# Mutating a minibinder against General secretion pathway protein G

The target is General secretion pathway protein G from Desulfobotulus.

Target sequence: MIDILQRLVLAAAVSGAIALNMDEIQGFYEETMTASQRVTAAGDLRSISIMLDYEFMQSGRYPSERNFERWLQQRFQENELRELNRDQWGNTYRYSTGPDRRSFVLASAGPDGEFDTEDDMIRTGP

Starting binder sequence: DELEELKELKDDLVTKLEKLQAMLVALMKAKGSKPAQVKALENIDFDSLDDDDDDEAVDAFFASFGDDEDDEIAEMLKPFIQRLKQINAILQ

Structure prediction before any mutation:
């Protein structure tokens, strides 16, 4: 994708119509890609939260913290969904439960991979 | 709440796509792209994309790039358009 923008800018430079600003154009494309990834990540978190709530409705408890990754892997495989074990940036989710596993907190660290930063994406339930 | 956060993220993406659209239109004009392709890109309203496949502006845009050397622009925008359509289905 970045290579495509470089080729487009170079083609425009050959035509002589636009001043080259490769860094600015590439940076803006990357900001757009990050915005798209955040939309996708929010949708993924919503999907996982729905599956968590369905589990709660069926069994009365959310999955344990220890079993969460295996539980999630089984759910997306059973539903023939895209792999959801990692967020859009390749990081594992942080998942915790409240007392008696009757509430949950689910978080993606976002683009920087660091939890407890401004780009964390968090869902809670019920 | 959850849907409101998703709407805000979608609105941010739409804003960035509108700016990317303007930049791509300028580049296409500078390199002498076909006027029909430029107009097809200009006609996409990212804020009003529907989930179904009857958006004529989007269909015309992809149709305008069939075997043309500018099809890389269509391929660059395709994932963004598909994502917007999917998110709009959730927000309904």
């Amino acid at each position: 994708m970045i290579d495509i923008l470089q080729r487009l800018v170079l083609a425009a430079a050959v035509s002589g119509a636009i001043a080259l600003n490769m860094d600015e154009i590439q940076g803006f494309y990357e900001e757009t890609m990050t915005a798209s990834q955040r939309v996708t990540a929010a949708g993924d978190l919503r999907s996982i939260s729905i599956m968590l709530d369905y589990e709660f409705m069926q069994s009365g408890r959310y999955p344990s913290e220890r079993n969460f990754e295996r539980w999630l892997q089984q759910r997306f495989q059973e539903n023939e969904l895209r792999e959801l074990n990692r967020d859009q940036w390749g990081n594992t989710y942080r998942y915790s439960t409240g007392p008696d596993r009757r509430s949950f907190v689910l978080a993606s660290a976002g683009p920087d991979g660091e939890f407890d930063t401004e780009d964390d994406m968090i869902r809670t339930g019920p | 709440d959850e849907l409101e956060e998703l709407k805000e993220l979608k609105d941010d993406l739409v804003t960035k796509l509108e700016k990317l659209q303007a930049m791509l239109v300028a580049l296409m004009k500078a390199k002498g792209s076909k006027p029909a392709q430029v107009k097809a890109l200009e006609n996409i309203d990212f804020d009003s994309l529907d989930d179904d496949d009857d958006d004529e502006a989007v269909d015309a845009f992809f149709a305008s790039f069939g075997d043309d050397e500018d099809d890389e622009i269509a391929e660059m925008l395709k994932p963004f358009i598909q994502r917007l359509k999917q998110i709009n289905a959730i927000l309904q």

All structures and outcomes below are computed predictions, and none has been checked by experiment.

## L13I/K16M

In the binder's first helix, L13 rests against the target's A35, S36 and V39, and K16 against its E31, T32 and A35. What happens with isoleucine and methionine in their places?

The design is predicted to bind worse than the starting binder, which is retained. It docks differently, with I13 on the target's T32 and M16 on its F28. Isoleucine branches nearer the backbone than leucine and may fit the original patch poorly, though either mutation could be responsible.

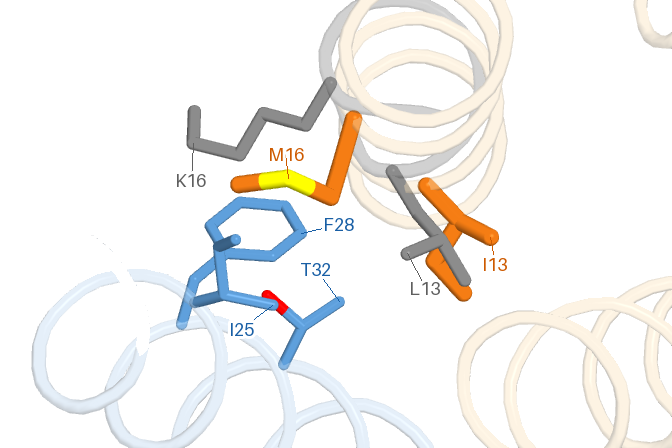
L13I/K16M near the target's I25, F28 and T32, with the old binder laid onto the new pose (old side chains gray, new ones orange, target residues blue). Here and below, any dashes link polar atoms that lie close in one sampled model; some don't hold up in repeat predictions, and the text doesn't count them.

## L27I/R83M

The binder's L27, in helix 1, touches the target's I18. Its R83, in helix 4, lies against the target's V39 and T40 and hydrogen-bonds to T40. How does L27I/R83M fare?

It ranks far worse and is dropped. No reliable bound arrangement emerges, so the contacts cannot explain the loss or assign it to one mutation.

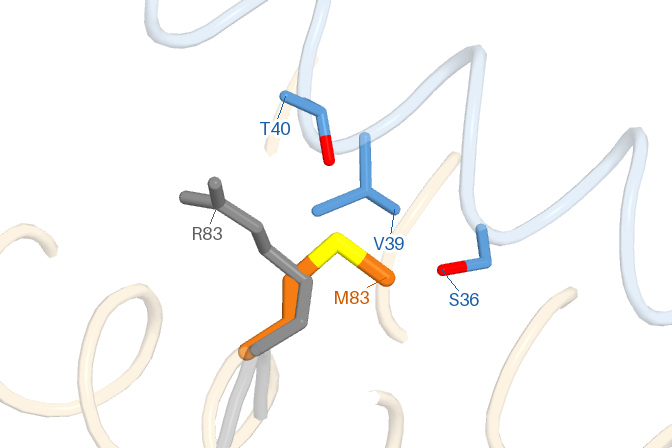
R83M laid onto the earlier design's pose, beside the target's S36, V39 and T40.

## L13R

What if the binder's L13, which covers the target's A35, S36 and V39, becomes arginine?

The mutation is predicted to be severely damaging, and the starting binder remains the best design so far. The variant finds no convincing position on the target. A likely reason is that these small, uncharged target residues cannot compensate a buried positive charge.

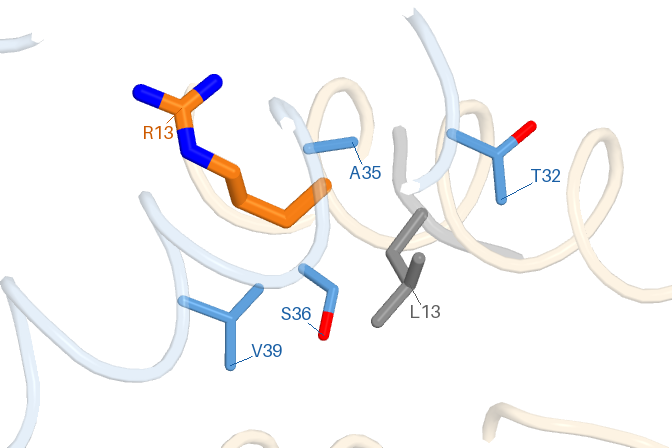
L13R laid onto the earlier design's pose, with the target's T32, A35, S36 and V39.

## L9W/K10V

In helix 1, the binder's L9 leans on the target's R38, while K10 only grazes its V39. What do tryptophan and valine do here?

Together they are expected to hurt greatly, and neither is kept. The modelled complex is too uncertain to yield contacts. Tryptophan's bulk or valine's low preference for helices could contribute, but this design does not separate them.

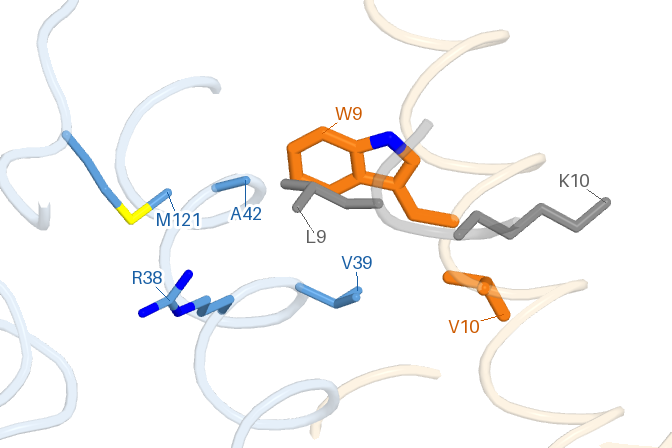
L9W/K10V with the target's R38, V39, A42 and M121.

## I73A

The binder's I73, in helix 4, contacts the target's L8. What follows from trimming it to alanine?

The mutation is predicted to be tolerated but brings no gain, so I73 stays. A73 has no lasting target contact. Elsewhere, the binder's K16 reaches the target's F28, and its R83 loses the hydrogen bond to the target's T40. The contact with L8 appears dispensable at this position.

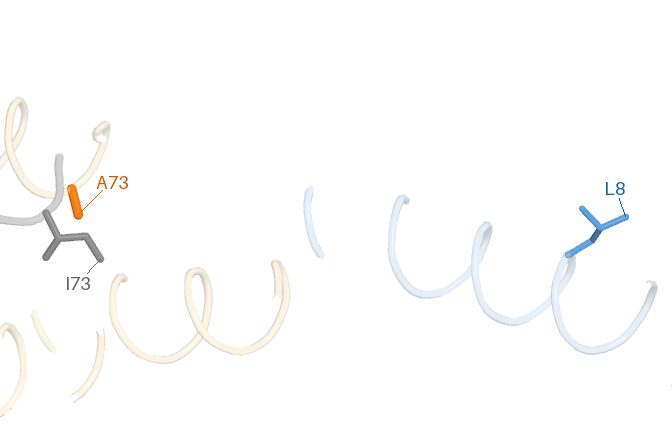
I73A beside the target's L8.

## L20Y/E72R

The binder's L20, in helix 1, meets the target's F28. Its E72, in helix 4, touches the target's I4 and forms a salt bridge with R7. How does the design rank with tyrosine at 20 and arginine at 72?

It ranks worse, leaving the starting binder in place. Y20 touches the target's F28 and Y29, while R72 finds no stable partner. The reversed charge may be repelled by the target's R7, or tyrosine may fit awkwardly despite reaching further.

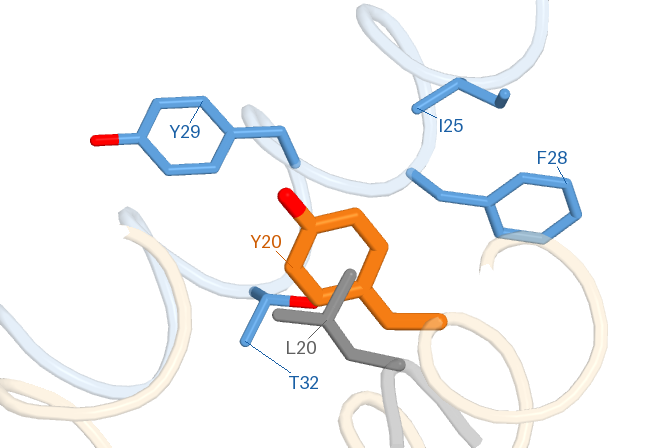
L20Y with the target's I25, F28, Y29 and T32.

## Q86E/I87V

Further along helix 4, the binder's Q86 makes no consistent target contact, and I87 sits on the target's V39. What comes of adding a negative charge at 86 and shortening 87 to valine?

The design is predicted to bind better and becomes the best design so far. V87 still meets V39, and E86 has no regular partner. The binder's L27 gains the target's M22, while its L6 loses the target's A42. These contacts do not clearly explain the gain, and neither mutation can be credited alone.

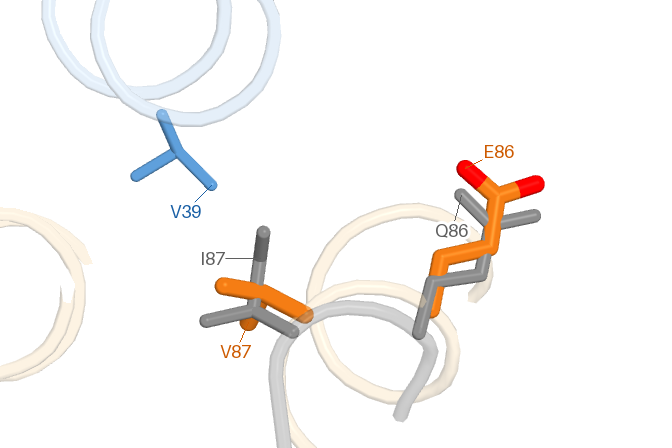
Q86E/I87V with the target's V39.

## F80E

The ring of the binder's F80, in helix 4, nestles among the target's Y29, T32, M33 and S36. What is the effect of glutamate there?

F80E is predicted to diminish binding sharply, so phenylalanine stays. No dependable complex is modelled. The mutation probably both removes broad aromatic packing and pushes a charge into an uncharged, partly hydrophobic site.

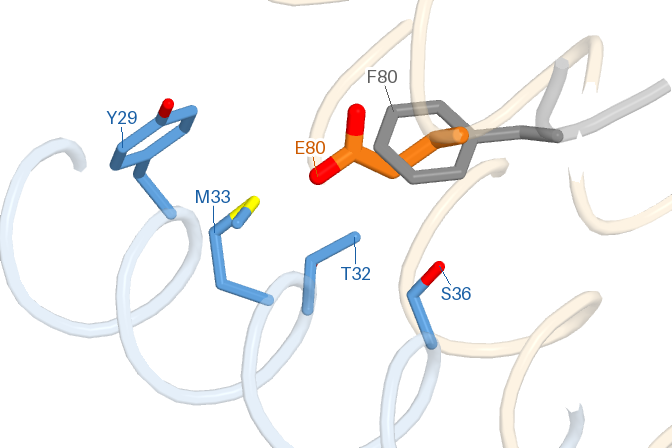
F80E among the target's Y29, T32, M33 and S36.

## E72P

In the best design so far, the binder's E72 has no persistent contact with the target. How does proline do at this helix 4 position?

The design ranks about the same, and E72 is retained. P72 also stays free of the target. Proline often disrupts helices, but this position may lie close enough to the start of the helix to accommodate it.

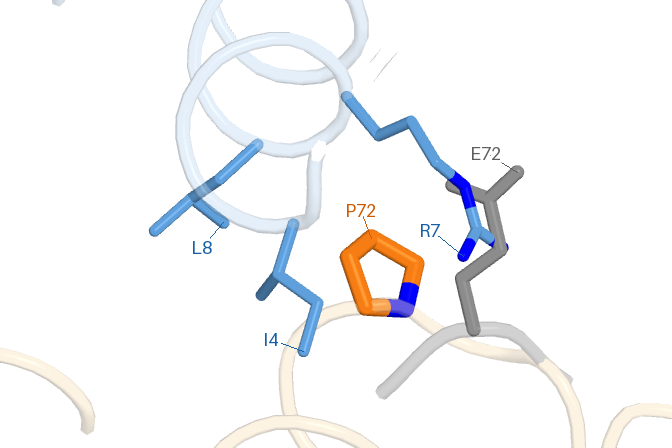
E72P with the target's I4, R7 and L8.

## L9W/K19M

The binder's L9 now touches the target's R38 and V39, and K19, also in helix 1, lies along its F28. What happens when tryptophan at 9 is paired with methionine at 19?

The pair is expected to hurt and is set aside. W9 touches the target's R38, A42 and M121 but leaves V39, while M19 stays on F28. The binder's D12 gains a salt bridge to the target's R38, and its L27 loses the target's M22. Both designs containing L9W rank worse, which suggests a poor fit for the large ring, although neither tests it alone.

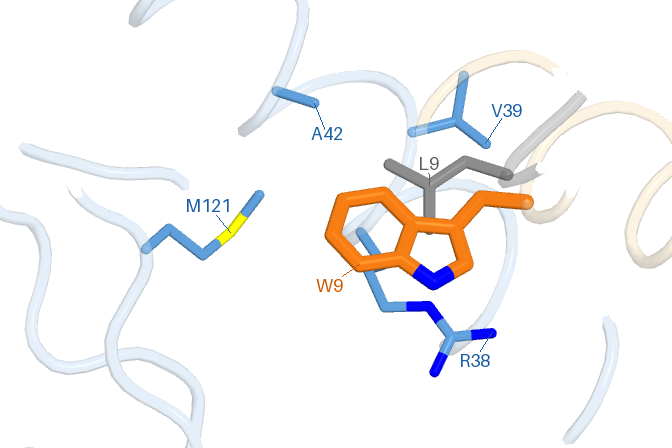
L9W beside the target's R38, V39, A42 and M121.

## R83A

The binder's R83 still lies against the target's V39 and T40, with a hydrogen bond to T40. What does cutting it back to alanine do?

R83A is predicted to be advantageous and is carried forward. A83 only brushes the target's S36 and T40. The binder's L6, L27 and A30 gain the target's A42, V9 and A12, respectively, while L27 leaves the target's M22 and the binder's E5 loses its salt bridge to R123. A small side chain may let the helices settle more comfortably, or spare the cost of partly burying a charge.

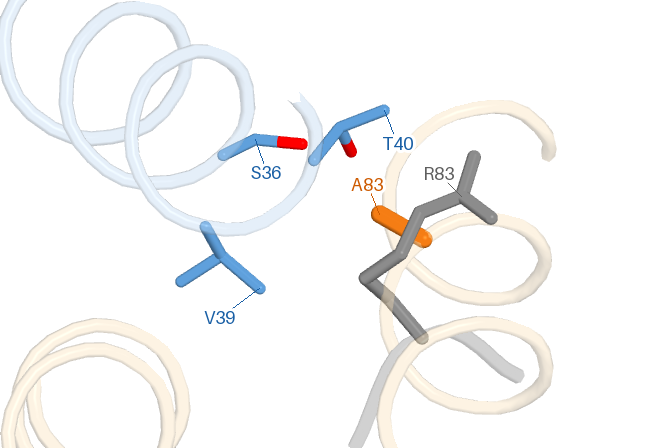
R83A with the target's S36, V39 and T40.

## L6A/E72D

In helix 1, the binder's L6 now covers the target's A42 and G43. Its E72 again touches the target's I4 and forms a salt bridge with R7. What if both side chains are shortened?

The design is predicted to bind far worse and is discarded. Neither A6 nor D72 holds a target contact. The binder shifts, and its L3, L20 and L27 lose the target's R46, F28 and V9, respectively. Since E72P is tolerated, L6A is the likelier cause, though E72 had no salt bridge to lose in that comparison.

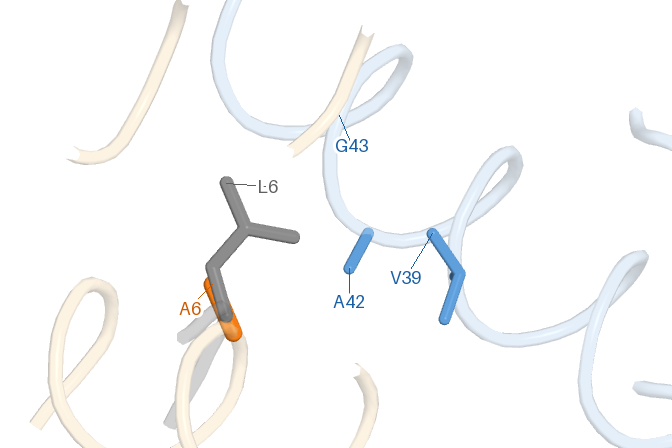
L6A with the target's V39, A42 and G43.

## L13M/K19L

The binder's L13 sits over the target's A35, S36 and V39, and K19 over its F28. How do methionine and leucine compare?

This design ranks far worse, so both original residues stay. It cannot be placed on the target with any certainty. Every design replacing L13 has ranked worse, which suggests that leucine's shape matters, but K19L may share the blame.

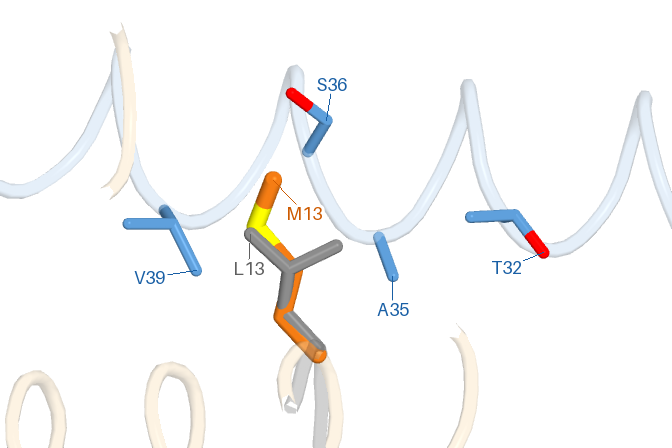
L13M laid onto the earlier design's pose, near the target's T32, A35, S36 and V39.

## M23A/L27F

A turn apart in helix 1, the binder's M23 touches the target's I25, and L27 touches its L8, V9 and I18. What results from shrinking the first and enlarging the second?

The pair is predicted to boost binding and joins the best design so far. F27 lies among the target's L8, A12, I18, M22 and I25, and A23 meets its F28. The binder's L20 and L24 gain the target's Y29 and I25, respectively, and K16 gains a backbone hydrogen bond to its T32. In exchange, the binder's L13, K16 and A30 lose the target's V39, A35 and A12, respectively. The ring plausibly fills a hydrophobic pocket while alanine makes room, but the two effects are not separated here.

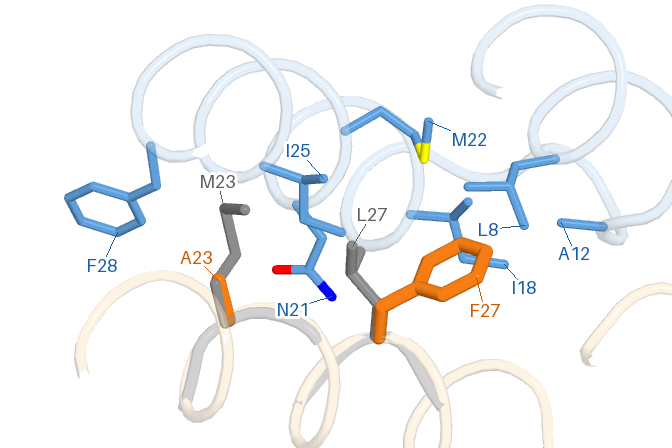
M23A/L27F with the target's L8, A12, I18, N21, M22, I25 and F28, the old binder laid onto the new pose.

## F27L/A83S

The binder's F27 spans the target's L8, A12, I18, M22 and I25, while A83 skims its S36 and T40. What happens with leucine back at 27 and serine at 83?

Predicted binding is about unchanged, and F27 and A83 are kept. L27 reaches only the target's I25, S83 hydrogen-bonds to its S36 and T40, and the binder's E72 no longer rests against the target's R7. The new hydrogen bonds may offset the lost packing, or both mutations may matter little.

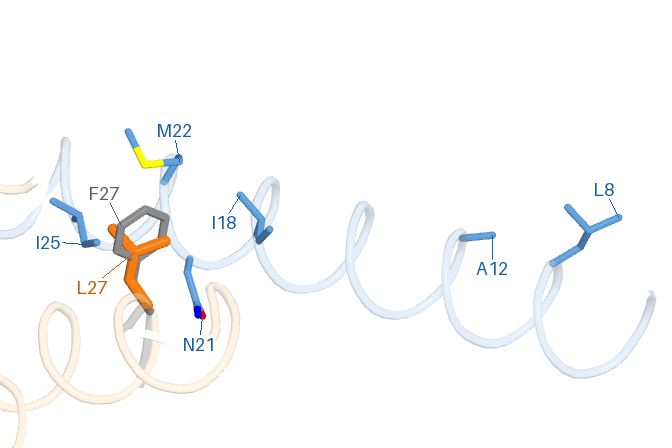
F27L with the target's L8, A12, I18, N21, M22 and I25.

## L17S/L20V

Midway along helix 1, the binder's L17 contacts the target's T32, and L20 contacts its F28, Y29 and T32. Where do serine and valine leave the design?

They are predicted to be highly damaging and are not adopted. No well-defined complex remains. The shorter side chains probably strip hydrophobic packing from the middle of the interface and may destabilize the helix, though their separate shares are unknown.

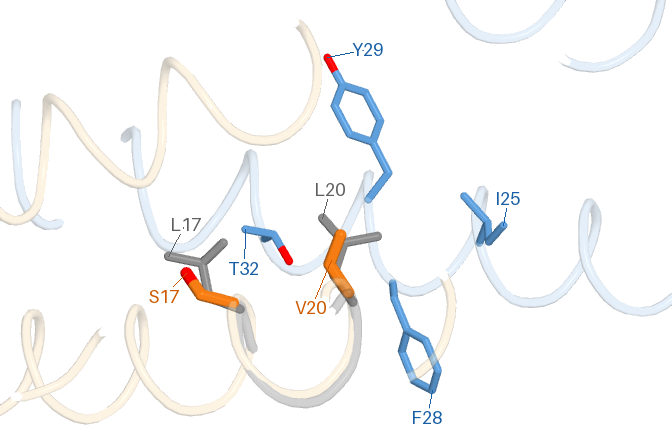
L17S/L20V laid onto the earlier design's pose, with the target's I25, F28, Y29 and T32.

## M23A/L27F/R83A/Q86E/I87V

The best design overall carries these mutations and ranks far better than the starting binder, with a confidently predicted interface.

Final binder sequence: DELEELKELKDDLVTKLEKLQAALVAFMKAKGSKPAQVKALENIDFDSLDDDDDDEAVDAFFASFGDDEDDEIAEMLKPFIQALKEVNAILQ

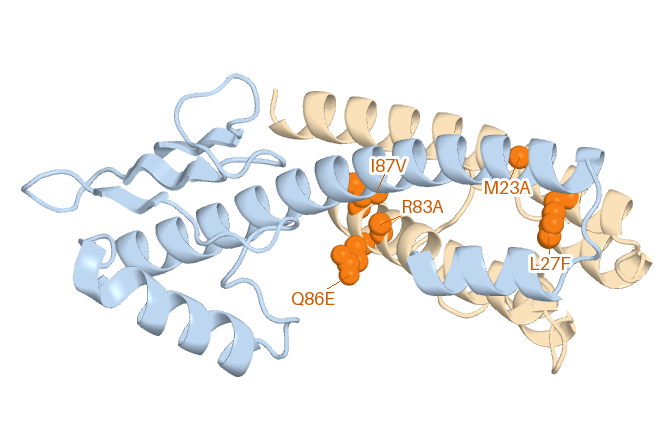
The final complex, with the target pale blue, the binder pale orange and side chains that differ from the start as orange spheres.

The predictions favor a largely hydrophobic face, formed by binder helices 1 and 4, against the target's helical stretch from I25 to R46. At its center, the binder's L13 meets the target's A35 and S36, L17 and L20 cover the patch of F28, Y29 and T32, and F80 sits among Y29, T32, M33 and S36. Leucines and an aromatic ring appear to suit these sites. Aliphatic residues at binder positions 6, 9 and 87 extend the face over the target's R38, V39 and A42.

The predictions also favor a small residue at binder position 83, and alanine at 23 paired with phenylalanine at 27, facing the target's pocket around I18, M22 and I25. Charges fit at the edges, where the binder's E2 pairs with the target's R46 and R123, E72 with R7, and E86 with R82, despite the target's like-charged D44 nearby. Binder positions 72 and 73 each accept some change.

The clearest thing to avoid is a charge like arginine at binder position 13 or glutamate at 80. With less certainty, because the mutations come in pairs, the predictions also disfavor reshaping L13, shortening L6, L17 or L20, and placing large rings at 9 or 20.